Side-chain substitutions in an antibody Fv against a Streptomyces PE domain-containing protein

The target is a PE domain-containing protein from Streptomyces, and the sequence used here may be a single domain of it. The binding site is a mostly helical surface that includes a short loop. All structures and binding effects described here come from computational prediction, and none has been measured.

Target sequence: MTDPVISNLRPHVWNSEQSVAFEAAIEAINGVVAAYSALIAEAENSPFSQGLVTEYRTLRTECQQVRKALRAEDTENVARVRAAYAAKLRELRESGA

Starting antibody Fv: VH: QVQLQQSGPRLVRPSQTLSLTCAISGDSINTPFLFWSWIRQSPSRGLEWLGRTNVFRNVRNDYAVSVKSRITVNPDTSRNQFTLQLNSVTPEDTALYYCAREFSVIDIQDFAYWGQGTLVTVSS VL: QSALTQPASVSGSPGQSITISCTGTSSDVGNIDIVSWYQQHPDKAPKVLLYDVTKRPSGVSSRFSGSKSGNTASLTISGLQAEDQADYHCSSINSGGLWVFGGGTKLTVL

Computed backbone of the complex, before any changes:
């Protein structure tokens, strides 16, 4: 079962800069997902907000699809995705929080 | 490295269909946040975006109003390529045609990778 | 003509700074919110210089900078060099979510 040197868990595909960048991008996406989830919950408390609920759910689903498709070895895509979601998270926190 | 390689005929007769192919290497055509566009360039109109495709789950195509009645952009996921078809061409469709990769996430949208260009002449 | 208006040509001497404007000219392209800039040398495909108004891709010199005010975006090239002689294109997204390009600007380095 276990290799004596635990070789089955070696992360030899990426360098440490790629791993840090990928984790930061995932964290930014997760933050935006959480922000949309909070907006959905808030909008569900009002009958006048059903269009907003649908819109926020669509936007959240798009975030989840980007997160699932992102690959750490795609360094340019990771960096640009991180930047986009970090900026969006700041925007959502300033406007709604 | 991402590369876009174009192919297709350079001379098309009026009223026929212009058909070009763009082969993608270094990326997958079905990446959710990448759109695959056709853009043309002429002295009289400069750069003109024609349309795009995205194959995430279901094919999504957007076309410029000026060509919407005549254009089709077709993805081919098995060959990792996409094609332009422009019907009923006239000499005013003579241009240098490019394919391009559009990165599109929230407010970050641009064309970082372009094909080599194909000069298409529409003439009798 | 184009929904985005650029000057047809600009010129400058080595070491100077120049600015190229890109202005929305229809109600469909009101305030320019998403802007990218492309450099194109003769017989070459365009190369992205800036995205999201001000941001530079990796490998693009800090001599290229961008700004926006109202419905006009600007590309500034400082420390002008001979290699900067090229065509420059702006692009944005109209109210229908479709891409539009400016007419292009030919930069001549004297």
């Amino acid at each position: 079962m276990t290799d004596p040197v635990i070789s089955n868990l070696r992360p030899h595909v990426w360098n440490s800069e790629q791993s840090v960048a990928f984790e930061a991008a995932i964290e930014a996406i997760n933050g935006v997902v959480a922000a949309y989830s909070a907006l959905i919950a808030e909008a569900e408390n009002s009958p006048f907000s059903q269009g907003l609920v649908t819109e926020y759910r669509t936007l959240r689903t798009e975030c989840q699809q980007v997160r699932k498709a992102l690959r750490a070895e795609d360094t340019e895509n990771v960096a640009r995705v991180r930047a986009a979601y970090a900026a969006k998270l700041r925007e959502l926190r300033e406007s709604g929080a | 490295q991402v590369q876009l390689q174009q192919s297709g005929p350079r001379l098309v007769r009026p009223s026929q269909t212009l058909s070009l192919t763009c082969a993608i290497s270094g990326d997958s055509i079905n990446t959710p946040f990448l759109f695959w566009s056709w853009i043309r360039q002429s002295p009289s109109r400069g750069l003109e975006w024609l349309g795009r495709t995205n194959v995430f789950r279901n094919v999504r195509n957007d076309y410029a109003v000026s060509v919407k009645s005549r254009i089709t952009v077709n993805p081919d996921t098995s060959r990792n390529q996409f094609t332009l078809q422009l019907n009923s061409v006239t000499p005013e469709d003579t241009a240098l045609y490019y394919c391009a990769r559009e990165f599109s996430v929230i407010d970050i949208q641009d064309f970082a990778y372009w094909g080599q260009g194909t000069l298409v002449t529409v003439s009798s | 003509q184009s929904a985005l208006t650029q000057p047809a040509s600009v010129s400058g001497s080595p070491g100077q700074s120049i600015t190229i404007s890109c202005t929305g000219t229809s109600s469909d392209v009101g305030n320019i919110d998403i802007v990218s800039w492309y450099q194109q040398h003769p017989d070459k495909a365009p190369k992205v210089l800036l995205y999201d108004v001000t941001k530079r891709p990796s490998g693009v010199s800090s001599r290229f900078s961008g700004s926006k005010s109202g419905n006009t975006a600007s590309l500034t090239i400082s420390g002008l060099q001979a290699e900067d002689q090229a065509d420059y294109h702006c692009s944005s997204i109209n109210s229908g979510g479709l891409w539009v390009f400016g007419g292009g600007t030919k930069l001549t380095v004297l």

Residues are numbered sequentially along each chain, without an antibody numbering scheme. In the starting model, heavy-chain CDR-H1 lies against target V66, A69, L70 and N77, while CDR-H3 follows the target helix from E76 to K88. Each round makes one substitution in the baseline, meaning the best design so far, and is judged against it.

In round 1, the binder is changed by heavy-chain F33H, and the predicted result is impaired binding. The phenylalanine, in CDR-H1, rests against target V66, L70 and N77. With histidine, the binder cannot be placed reliably, so its new contacts are unknown. A smaller, more polar ring probably suits this largely nonpolar patch less well, and the baseline stands.

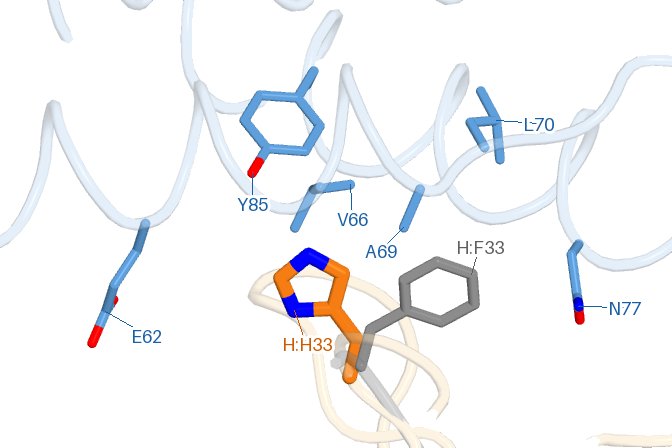
Heavy-chain F33H is overlaid on the earlier pose, with the old side chain in gray, the new one in orange and target residues including V66, L70 and N77 in blue. Here and below, any dashes link polar atoms that lie close in one sampled model; the description keeps to bonds found in a majority of the models.

Heavy-chain R101Q, in round 2, can be called a large predicted gain for binding. The arginine, in CDR-H3, holds a positive charge near target R80, whereas glutamine is neutral and makes no consistent target contact. Relief of repulsion is the likely explanation. Other contacts shift too: heavy-chain F33 reaches target A69 and light-chain K55 reaches target A83, while heavy-chain Y113 loses its hydrogen bond to target E76. R101Q is carried forward.

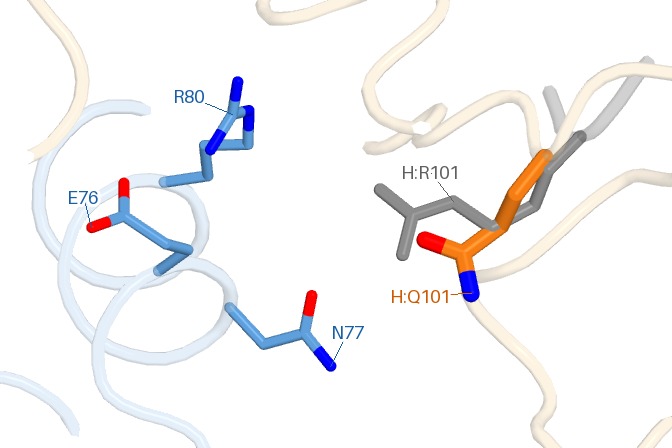
Heavy-chain R101Q is shown with target E76, N77 and R80.

Once heavy-chain F103V is made in round 3, the binder is expected to grip more loosely than the baseline. This CDR-H3 phenylalanine spans target R80 and V81, but valine reaches only R80. Heavy-chain V105 picks up contact with target V81, apparently without making up for the missing ring. Phenylalanine stays.

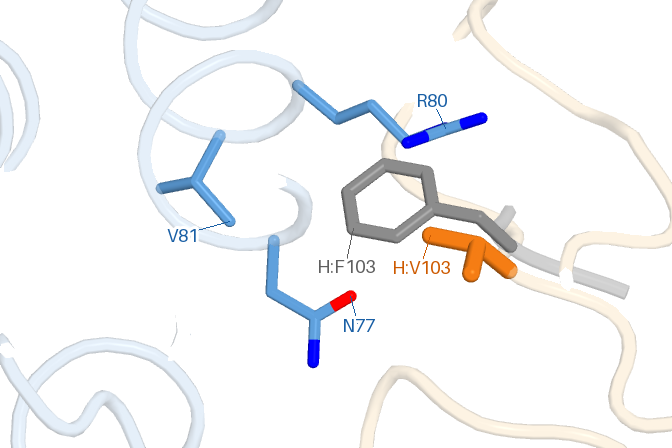
Heavy-chain F103V is shown with target N77, R80 and V81.

Round 4 changes the binder by heavy-chain F33W, and a large impairment is predicted. Tryptophan keeps the contacts with target V66, A69, L70 and N77, adds V81 and forms a hydrogen bond to N77. Elsewhere, however, heavy-chain I108 loses target R80 and A83, and heavy-chain D107 approaches the like charge of target E91. The bulkier ring may gain its local contacts at the expense of the wider fit, and it is not kept.

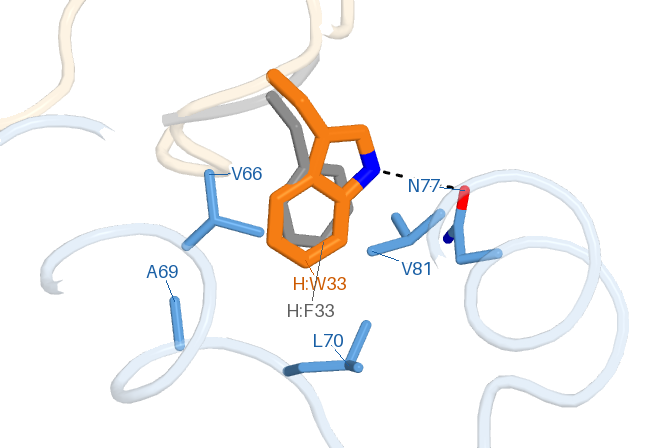
Heavy-chain F33W is shown with target V66, A69, L70, N77 and V81.

Light-chain P57V, in round 5, counts as a large predicted loss. This CDR-L2 proline only grazes target E76 and R80, and valine grazes E76 alone, a difference too small to explain the result. Proline may instead hold the local backbone in a shape that supports the interface, since heavy-chain V105 and I108 lose target A84 and A83, respectively. The baseline is unchanged.

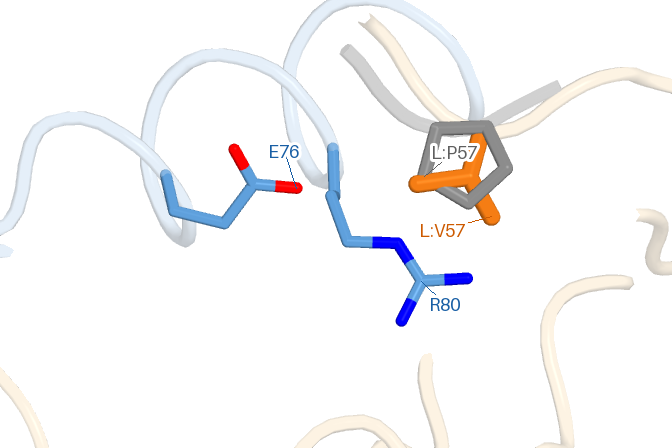
Light-chain P57V is shown near target E76 and R80, with the earlier binder overlaid on the new pose.

With heavy-chain F33Y made in round 6, the binder is predicted to hold the target more tightly than the baseline does. Tyrosine meets the same target residues as phenylalanine, V66, A69, L70 and N77, so the contacts do not account for the gain. Its hydroxyl may suit the polar edge of the patch while the ring preserves the fit. F33Y joins R101Q in the baseline.

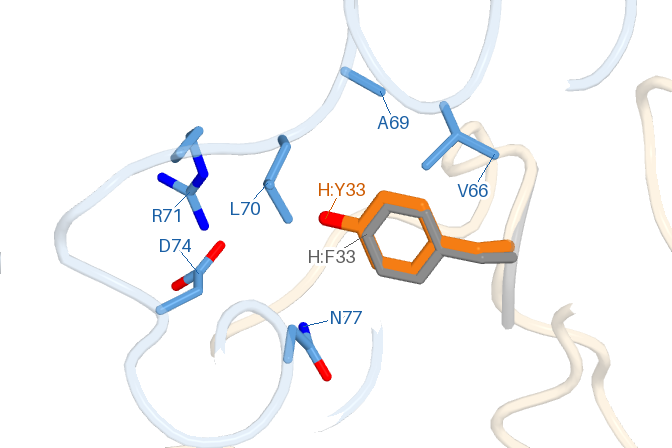
Heavy-chain F33Y is shown with target V66, A69, L70, R71, D74 and N77.

Round 7 introduces heavy-chain Y33R, and what follows in the model is much weaker binding. Tyrosine covers target V66, A69, L70 and N77, whereas the arginine variant has no dependable placement. A flexible, charged chain is probably a poor replacement for a ring on this surface. Tyrosine is retained.

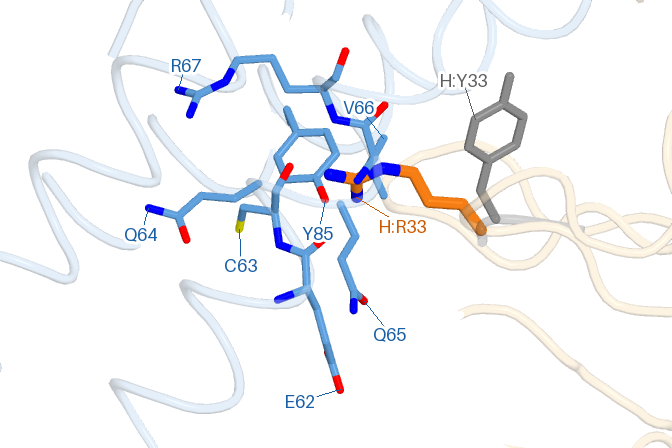
Heavy-chain Y33R is overlaid on the earlier pose, near target residues including E62, Q65, V66 and R67.

Heavy-chain I108R, in round 8, is a major setback for predicted binding. The CDR-H3 isoleucine lies against target R80, A83 and A84. Arginine keeps only R80 and brings a like charge next to it. The binder shifts, and although new polar contacts appear, including a salt bridge from heavy-chain D107 to target K88, repulsion and lost packing seem to outweigh them. Isoleucine stays.

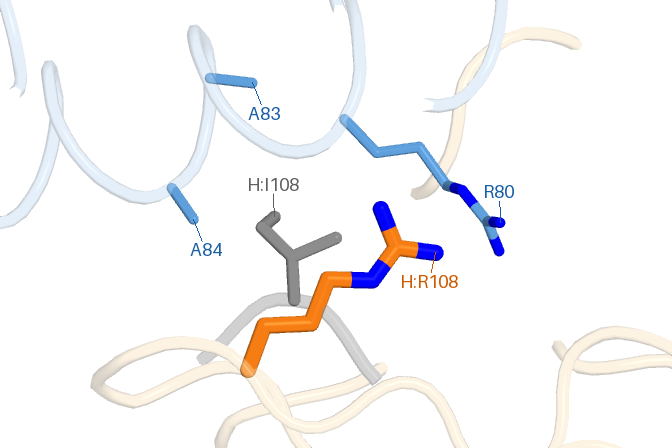
Heavy-chain I108R is shown with target R80, A83 and A84.

Once heavy-chain D27V is made in round 9, the expected grip is far looser. In the baseline, this CDR-H1 aspartate forms a salt bridge with target R71, though it also sits near the negative charge of target D74. The valine variant yields no trustworthy bound arrangement. Valine cannot form the salt bridge, which plausibly explains the loss, and the substitution is dropped.

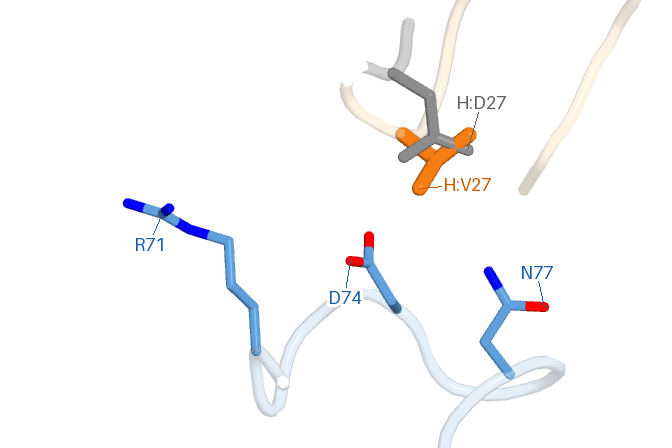
Heavy-chain D27V is shown with target R71, D74 and N77.

In round 10, the binder is changed by light-chain Y51F, and computed binding is impaired. Both rings at this framework position rest against target R80, so the contacts leave the difference unexplained. The hydroxyl is the only group removed, which suggests that it contributes to the polar surroundings of that arginine. The baseline keeps tyrosine.

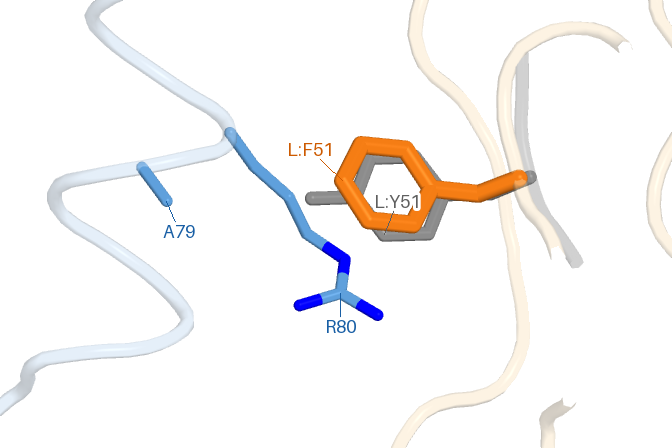
Light-chain Y51F is shown with target A79 and R80.

Heavy-chain D27W, in round 11, can be called a large predicted loss. Tryptophan trades the salt bridge with target R71 for packing against target D74 and N77. Heavy-chain G26 gains a backbone hydrogen bond to target R71, while heavy-chain Y33 loses target L70. Since two uncharged replacements of very different size both fare badly, the charge pair is probably what matters. Aspartate remains.

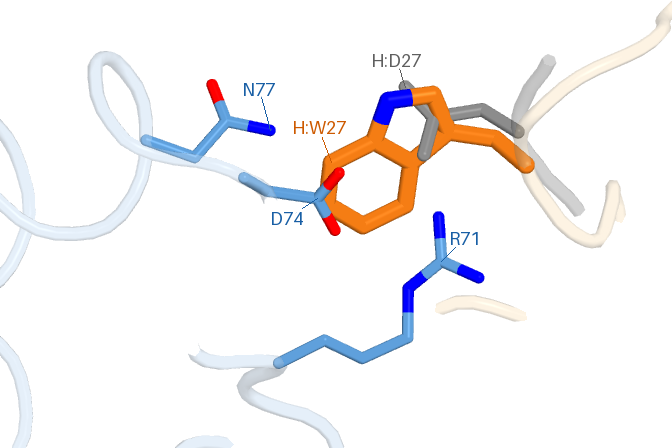
Heavy-chain D27W is shown with target R71, D74 and N77.

After heavy-chain F103H in round 12, the binder is predicted to hold far more loosely than the baseline. Phenylalanine covers target R80 and V81, but the position of the histidine variant is too uncertain to assign contacts. An aromatic ring alone appears insufficient if it is smaller and more polar. The substitution is set aside.

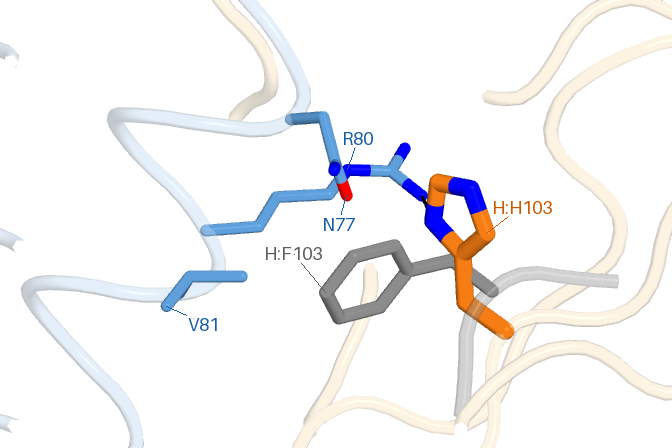
Heavy-chain F103H is shown with target N77, R80 and V81.

Round 13 changes the binder by heavy-chain F103G, and severe impairment is predicted. Glycine removes the side chain that meets target R80 and V81, and no reliable complex emerges. Together with valine and histidine, this points to a need for a large hydrophobic surface here. Phenylalanine stays.

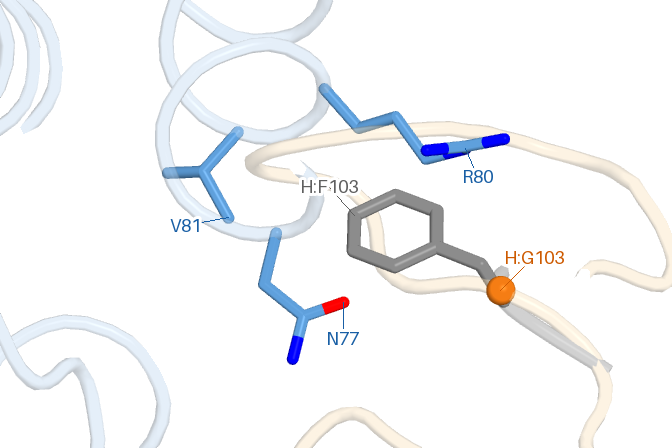
Heavy-chain F103G is overlaid on the earlier pose, beside target N77, R80 and V81.

Heavy-chain I106F, in round 14, counts as a gain for predicted binding. Both side chains at this CDR-H3 position touch target A84, Y85 and K88, so no new partner explains it. The broader ring may cover the same patch more fully, including the target's tyrosine ring and the hydrocarbon part of its lysine. I106F is carried forward.

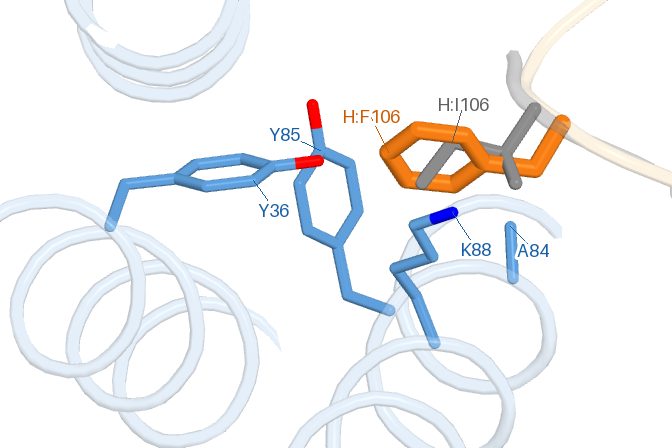
Heavy-chain I106F is shown with target Y36, A84, Y85 and K88.

Once heavy-chain V105N is made in round 15, the modelled grip is much weaker than the baseline's. Valine, in CDR-H3, sits against target A84 and Y85, while asparagine keeps only Y85. Heavy-chain P32 and Y33 also lose target Q65 and A69, respectively. Burying a polar amide against a nonpolar surface is probably costly, and valine is retained.

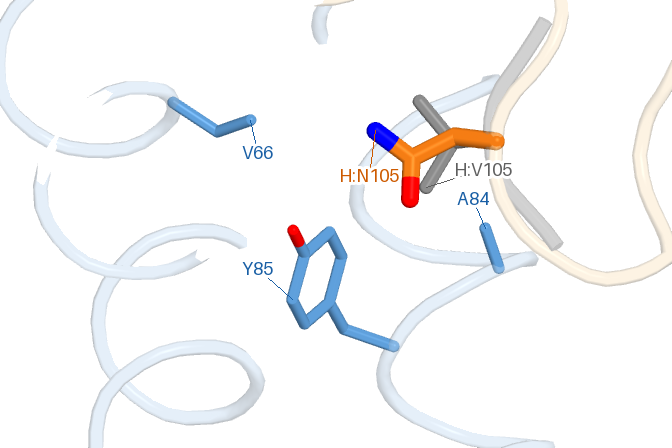
Heavy-chain V105N is shown with target V66, A84 and Y85.

In round 16, the binder is changed by heavy-chain F106W, with essentially no net effect on predicted binding. Tryptophan keeps target A84, Y85 and K88, while heavy-chain V105 loses target Y85 and heavy-chain P32 loses target Q65. Any benefit from the larger ring may be offset by those losses. The baseline keeps phenylalanine.

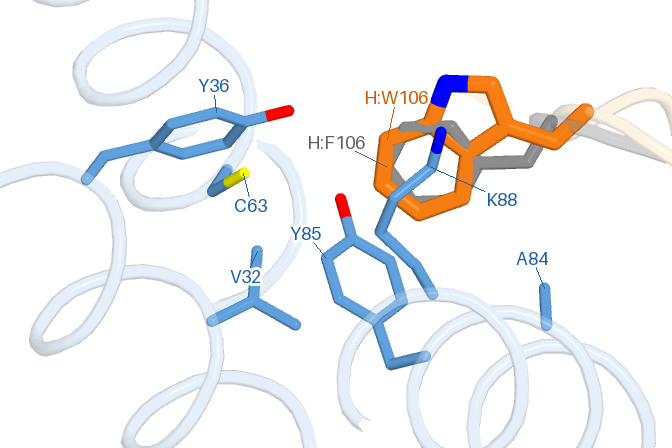
Heavy-chain F106W is shown with target residues including Y36, A84, Y85 and K88.

The best design overall carries heavy-chain R101Q, F33Y and I106F. It is predicted to bind far better than the starting Fv, and its interface is modelled with confidence.

Final design: VH: QVQLQQSGPRLVRPSQTLSLTCAISGDSINTPYLFWSWIRQSPSRGLEWLGRTNVFRNVRNDYAVSVKSRITVNPDTSRNQFTLQLNSVTPEDTALYYCAQEFSVFDIQDFAYWGQGTLVTVSS VL: QSALTQPASVSGSPGQSITISCTGTSSDVGNIDIVSWYQQHPDKAPKVLLYDVTKRPSGVSSRFSGSKSGNTASLTISGLQAEDQADYHCSSINSGGLWVFGGGTKLTVL

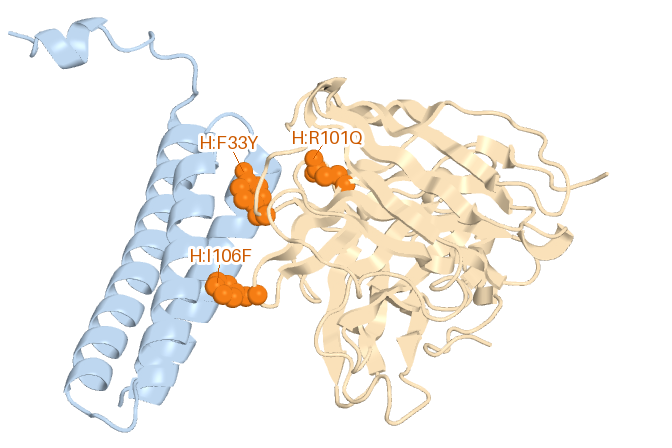
The whole final complex is shown with the target in pale blue, the binder in pale orange and the side chains that differ from the start as orange spheres.

Against this target, the predictions favor aromatic and aliphatic packing, supported by well-placed negative charges. In heavy-chain CDR-H1, they favor aspartate at 27 to pair with target R71, and tyrosine at 33 to cover target V66, A69, L70 and N77. In heavy-chain CDR-H3, they favor phenylalanine at 103 against target R80 and V81, nonpolar side chains at 105 and 108 around target A84, and phenylalanine or tryptophan at 106 against target Y85 and K88. Around target R80, the preferred design has neutral glutamine at heavy-chain 101, tyrosine at light-chain 51 and a salt bridge from heavy-chain D110, a position left untested. Light-chain P57 is best kept despite its slight contact.

The predictions disfavor arginine near target R80, loss of the charge at heavy-chain 27, and smaller or strongly polar side chains at the main packing positions. Extra bulk depends on location: tryptophan is tolerated at heavy-chain 106 but is predicted to weaken binding greatly at heavy-chain 33, even though it touches more of the target there.